The starting design was a 67-residue helical minibinder set against phosphoribosylpyrophosphate synthetase from Acidimicrobiales, possibly a single domain of that protein.

Target sequence: MRHMTDGTEMETLSQATTRLSKAGYVENYTARDGHLACGKCGASYDPATVTIDEIVRFEGQSNPDDEAVAYAIDAGCGHRGLYVSAYGPDATADDIAVVAALPDARP

Starting binder: SIDVMDPYDFLMSLRDIVNRNTPKEAIKILEKVLKEVKSSKSKIVKENRGSRIFQVEVLLEVLRKKL

This is the structural model for those sequences.
Amino acid sequence: MRHMTDGTEMETLSQATTRLSKAGYVENYTARDGHLACGKCGASYDPATVTIDEIVRFEGQSNPDDEAVAYAIDAGCGHRGLYVSAYGPDATADDIAVVAALPDARP
Amino acid sequence: SIDVMDPYDFLMSLRDIVNRNTPKEAIKILEKVLKEVKSSKSKIVKENRGSRIFQVEVLLEVLRKKL
Repeated sequence: MRHMTDGTEMETLSQATTRLSKAGYVENYTARDGHLACGKCGASYDPATVTIDEIVRFEGQSNPDDEAVAYAIDAGCGHRGLYVSAYGPDATADDIAVVAALPDARP
Repeated sequence: SIDVMDPYDFLMSLRDIVNRNTPKEAIKILEKVLKEVKSSKSKIVKENRGSRIFQVEVLLEVLRKKL
């Protein structure tokens, strides 16, 4: 998967996640029951209460099933992480509900 | 217009509808979008009709629970 960065270069999902992890977004979130769940620390965050620092769009080369968006999230109290959601046919009801509740990205 | 939106643009438009309106207003708009998705003859809507219907219906269910 790739997206446009800096106008002309493509950044893969792996490259974006590495960059954002180095920037402090070290937790990984999934959508569950309308909330952002951290699998390793057990925390659950209301998507309406978090801050979105960056949105990165990725497109599959040949298959809409590979289309995804990564959200760099500041969940507060020193917790920052990544949430990756499909936006094609593989998007789940949990993902759609969480994405729709996310605030606009910080300017 | 939904007829020119790719899958990303469509999902973001749904998010904007939900975030910029009361639940009651968003439901009315989403019901209209659902009708448009079901009836559109555009290539991009036809290629994504099932997933778009699913996405709108999920959000309608979420919003109706808030009433």

The binder rested on its first and third helices. From helix 1, P7, Y8 and L11 gathered around target Y87, while R15 formed a salt bridge with target D104. From helix 3, F54, Q55, V58 and L59 surrounded target I96. All structures and binding effects described here are computed predictions, however reasonable they look, and none was measured. Each trial made one change to the template, meaning the best design up to that point.

Trial 1 made L59R in helix 3, where the leucine lay against target I96 and A100. The change was predicted to be severely damaging. No reliable bound arrangement emerged, probably because a long, charged side chain suited this nonpolar patch poorly.

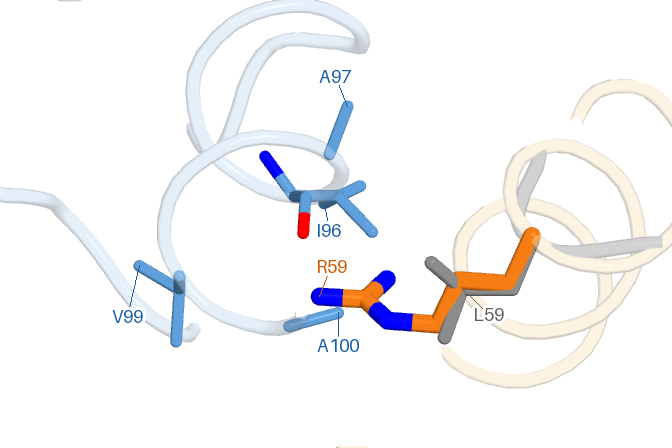
L59R laid onto the earlier design's pose, with the old side chain gray, the new one orange and target I96, A97, V99 and A100 blue. In every panel, a dashed line is a polar contact in that particular model; the discussion ignores those that don't recur across predictions.

In trial 2, Y8K replaced the helix 1 tyrosine that leaned on target R57, V69 and Y87. The variant ranked far lower and could not be placed on the target with confidence. Lysine likely gave up the ring's broad packing surface while bringing positive charge close to target R57.

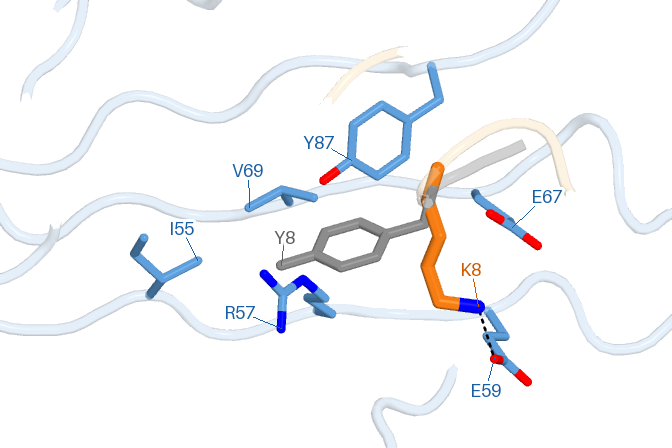
Y8K with nearby target residues, including R57, V69 and Y87.

Trial 3, D9G, removed a helix 1 side chain that only grazed target R57. This was predicted to be tolerated, with about the same rank, and the template was retained. Glycine made no lasting target contact. Binder R15 gained packing against target D104, while binder V18 lost its contact with target A100. The aspartate apparently contributed little.

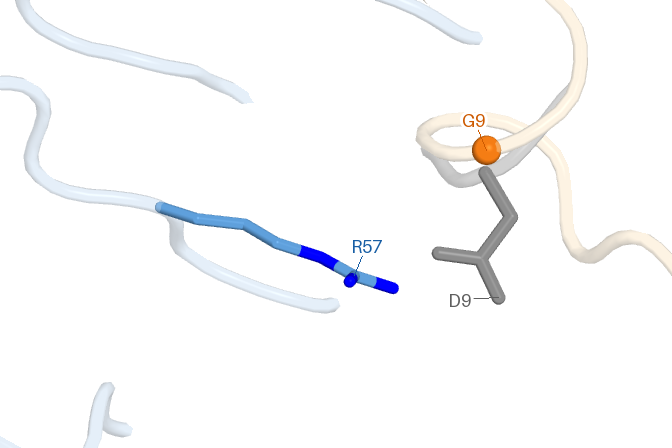
D9G beside target R57.

Trial 4 introduced L63V at a helix 3 position that had no persistent contact with the target. The calculation favored it, and it became the template. Valine also stayed clear of the target, and elsewhere binder R15 lost packing with target V99, binder V18 with target A100, and binder N19 its hydrogen bond to the target L102 backbone. These contacts did not explain the gain.

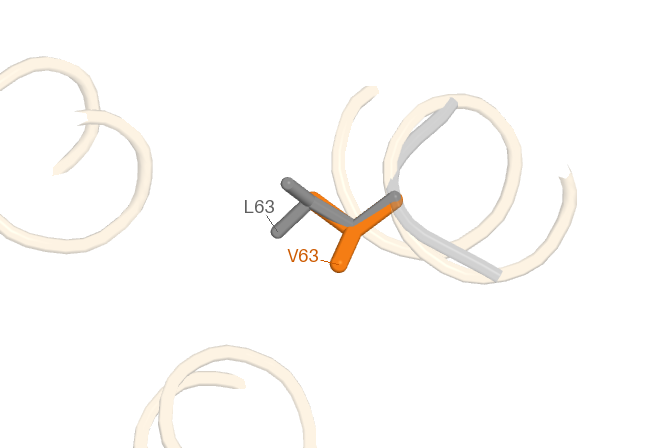
L63V, with no target residue near enough to be drawn.

In trial 5, V58I added a carbon to the helix 3 valine nestled against target A93 and I96. The result was inferior by the score and was set aside. Isoleucine touched the same residues, suggesting that its extra bulk brought crowding without a new partner.

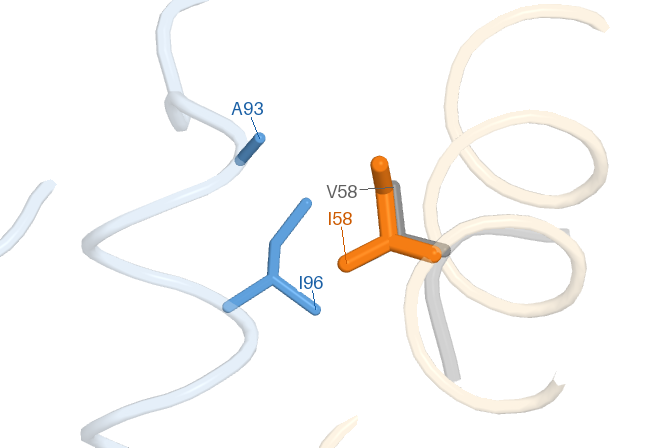
V58I facing target A93 and I96.

Trial 6 returned to the binder leucine that covered target I96 and A100, this time with L59W. It was strongly disfavored by the calculation, and the binding mode became uncertain. Since both arginine and the largely nonpolar tryptophan fared badly here, size and shape probably mattered as well as hydrophobicity.

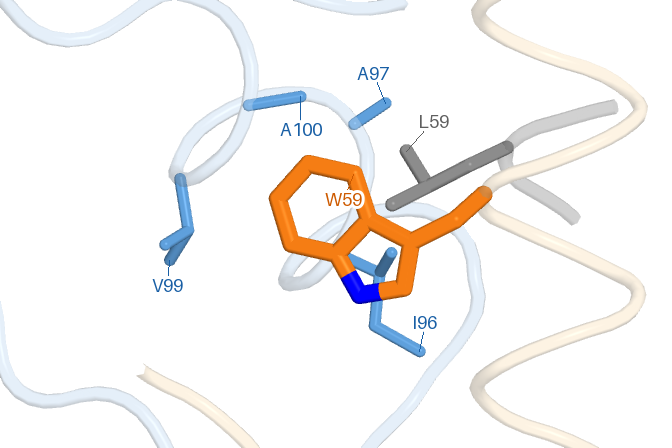
L59W near target I96, A97, V99 and A100.

Trial 7 reversed a helix 1 charge with R15E. The arginine had contacted target A100, hydrogen-bonded to the backbone of target L102 and P103, and both packed and paired with target D104. The change was predicted to be very harmful, leaving no dependable model of the complex. Glutamate cannot donate hydrogen bonds to backbone carbonyls, and target D104 would be expected to repel it.

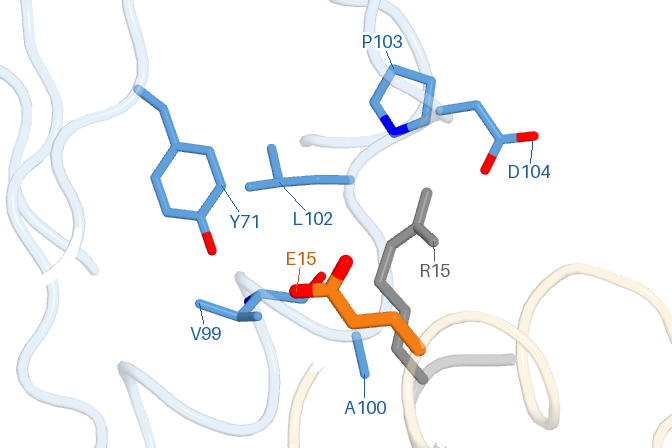
R15E among target residues including V99, A100, L102, P103 and D104.

With V58W, trial 8 put a double ring where the binder's valine met target A93 and I96. This design ranked far lower, and no convincing docked structure was found. Target A93 has only a methyl side chain, so the helices may have approached too closely there to admit tryptophan.

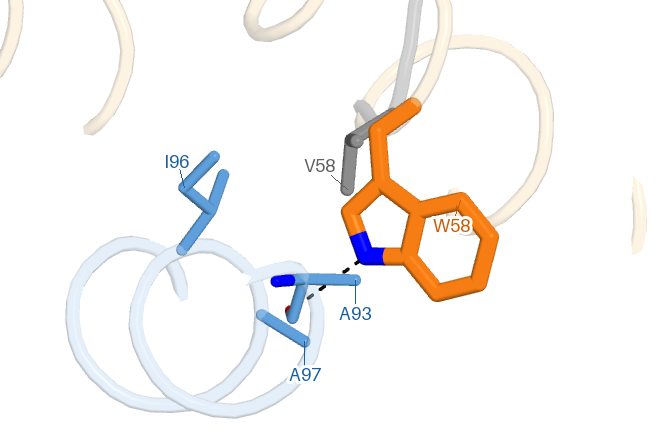
V58W next to target A93, I96 and A97.

Trial 9, Y8E, exchanged the ring resting on target R57, V69 and Y87 for an acid. It was predicted to be highly damaging, and the binder's placement was unresolved. Glutamate might have paired with target R57, but the poor showing of both charges at this position pointed to loss of aromatic packing as the common cause.

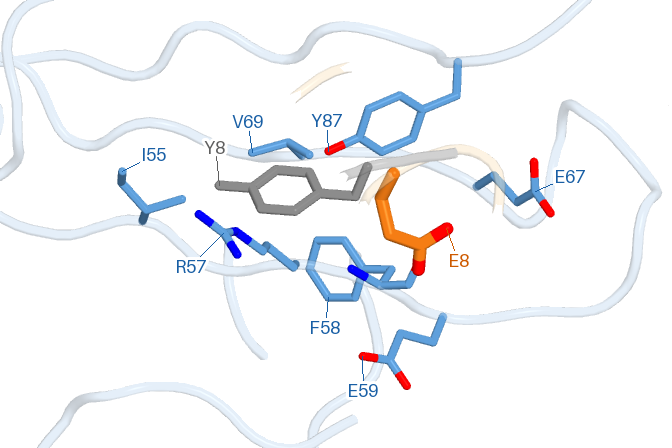
Y8E with its target surroundings, including R57, E59, E67, V69 and Y87.

In trial 10, V58M substituted a flexible, unbranched chain for the valine touching target A93 and I96. The variant was far inferior by the score and yielded no trustworthy complex. Isoleucine, tryptophan and methionine are all larger than valine, so limited room seemed the best explanation. Isoleucine perhaps suffered least because it kept valine's branching near the backbone.

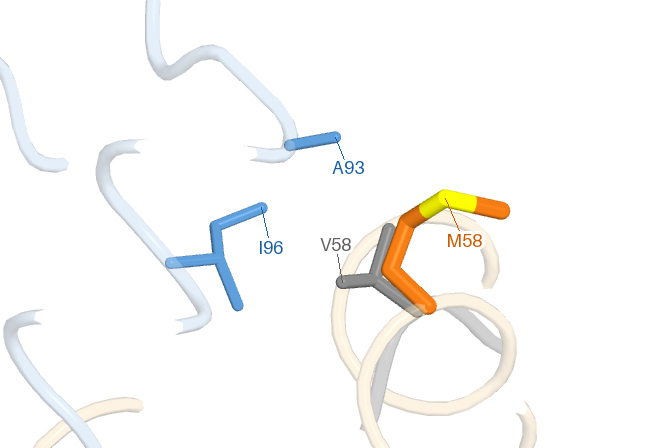
V58M alongside target A93 and I96.

Trial 11 made N19F in helix 1, where the template's asparagine hydrogen-bonded to the backbone of target A100. The calculation disfavored the change. Phenylalanine settled against target P103, but that nonpolar contact apparently did not repay the lost hydrogen bond.

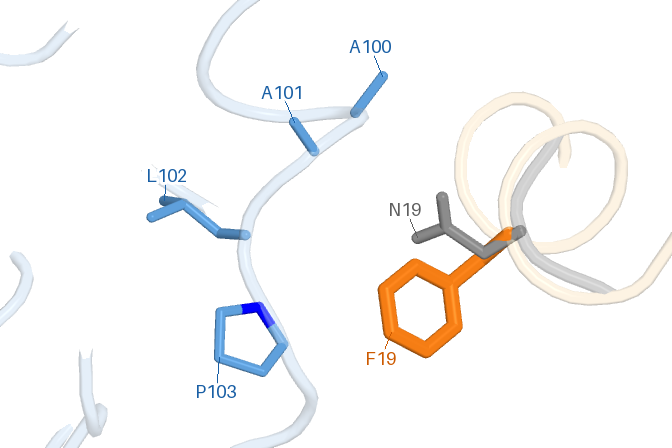
N19F by target A100, A101, L102 and P103.

Trial 12, Q55I, altered a helix 3 glutamine that lay against target I96 and hydrogen-bonded to the target Y87 backbone. It ranked lower. Isoleucine kept the packing but could not form the bond. In addition, binder L11 lost contact with target Y87, and binder L59 with target A100. The glutamine may therefore have helped to seat both helices.

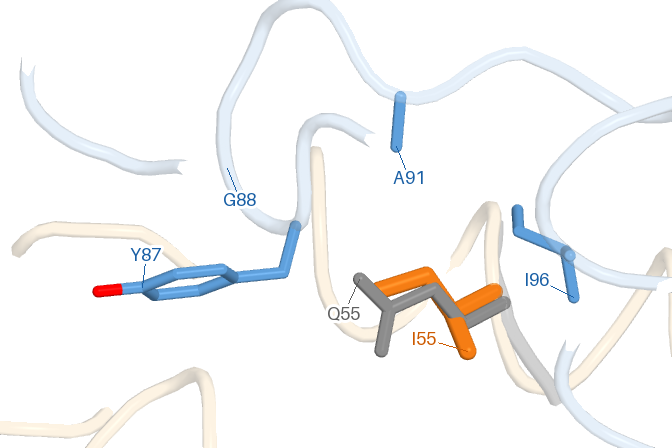
Q55I amid target Y87, G88, A91 and I96.

In trial 13, V62A trimmed a helix 3 valine that merely brushed target A97. The change was predicted to be very harmful, so the template still carried only L63V. Alanine had no sustained contact with the target, but losing so faint a touch hardly accounted for so large a drop. The valine may have supported the binder's own packing.

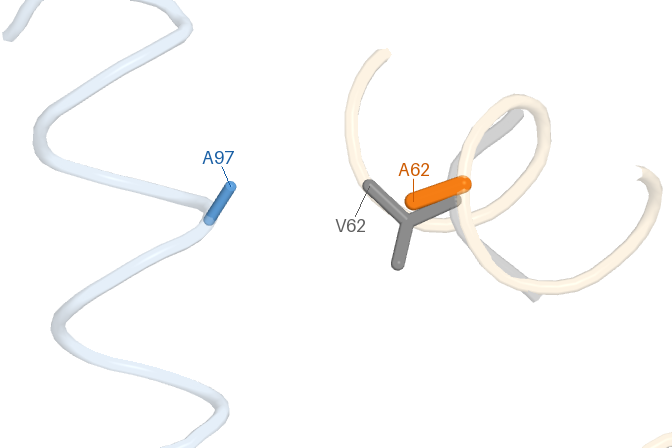
V62A opposite target A97.

Trial 14 introduced P7N at the start of helix 1, where proline sat against target Y87. This was predicted to be advantageous and joined L63V in the template. Asparagine kept that contact, reached target G88 and hydrogen-bonded to target E67. Binder R15 also gained a hydrogen bond to the target V99 backbone. The benefit plausibly came from offering the acidic E67 a donor, which proline lacks.

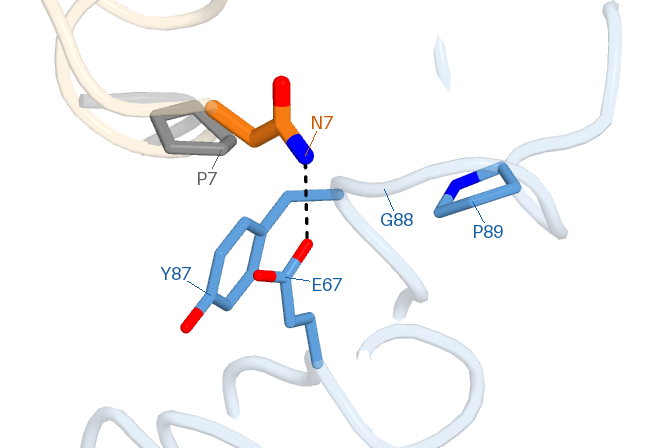
P7N with target E67, Y87, G88 and P89.

Trial 15 made R15K. In the template, this arginine touched target V99 and A100, hydrogen-bonded to the backbone of target V99, L102 and P103, and formed the salt bridge with target D104. The lysine variant ranked higher and was carried forward. It retained the bonds to V99 and L102 and the contact with A100, but lost the rest, including the salt bridge. Read alongside R15E, this suggested that the site suited a positive donor near its backbone carbonyls, with direct pairing to D104 dispensable. Lysine's smaller tip may have fitted more easily, though the contacts alone did not explain its advantage.

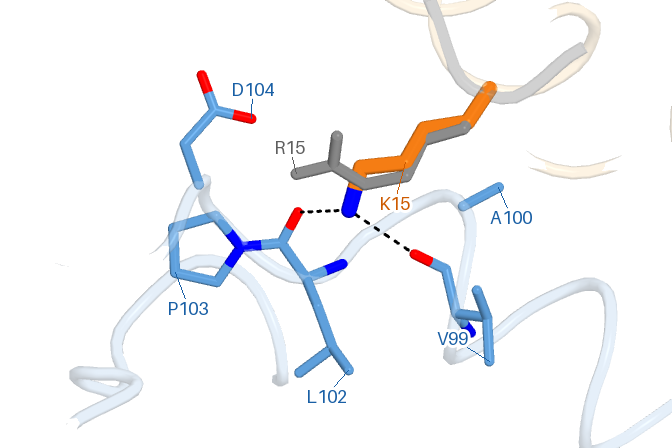
R15K beside target V99, A100, L102, P103 and D104.

In trial 16, Y8W enlarged the binder ring lying on target R57, V69 and Y87. The change was predicted to be harmless, ranking about level with the template, which kept its tyrosine. Tryptophan met the same residues, supporting the idea that an aromatic surface mattered more here than the tyrosine hydroxyl.

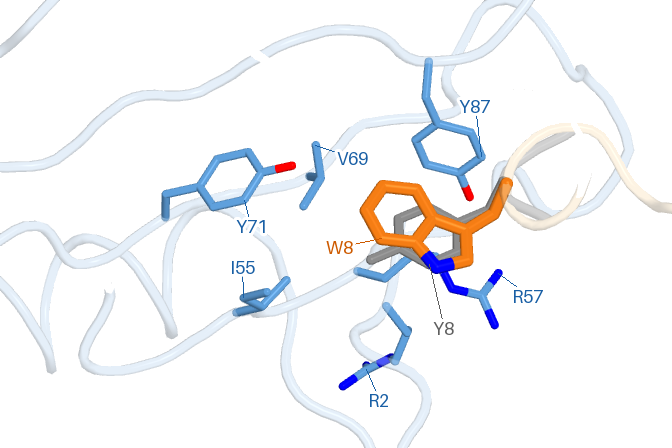
Y8W near target residues including R57, V69, Y71 and Y87.

The best design overall came from trial 15. It combined L63V, P7N and R15K and ranked far higher than the start.

Final binder: SIDVMDNYDFLMSLKDIVNRNTPKEAIKILEKVLKEVKSSKSKIVKENRGSRIFQVEVLLEVVRKKL

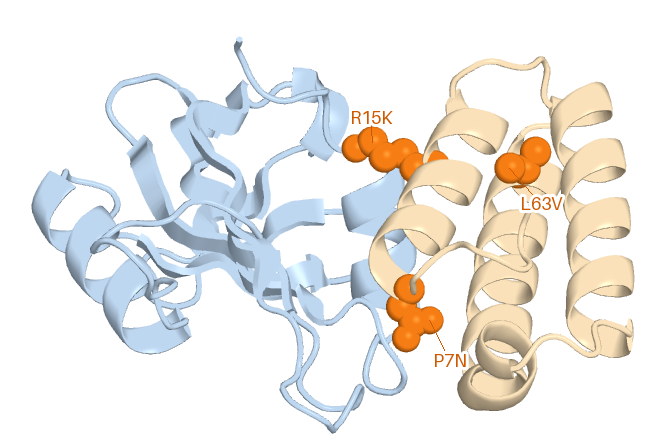
The whole final complex, with the target pale blue, the binder pale orange and the side chains that differ from the start as orange spheres.

Its interface was predicted with confidence. Around target Y87, the predictions favored an aromatic ring at binder position 8 and an asparagine at 7 that could bond to target E67. Binder L11 added packing against target Y87 and V99, and binder D6 paired with target R57, though neither was varied. Along the target backbone from V99 to L102, the preference was for hydrogen-bond donors: lysine over arginine at binder position 15, and asparagine at 19.

Around target I96, the predictions favored closely fitting aliphatic side chains, valine at binder position 58 and leucine at 59, beside the untested F54 and a glutamine at 55 that reached the target backbone. Valine was also preferred at binder positions 62 and 63, despite little or no target contact. By these calculations, a binder should avoid charge in place of the ring at 8, an acid at 15, added bulk at 58 or 59, trimming 62 to alanine, and trading the hydrogen bonds at 19 and 55 for nonpolar packing.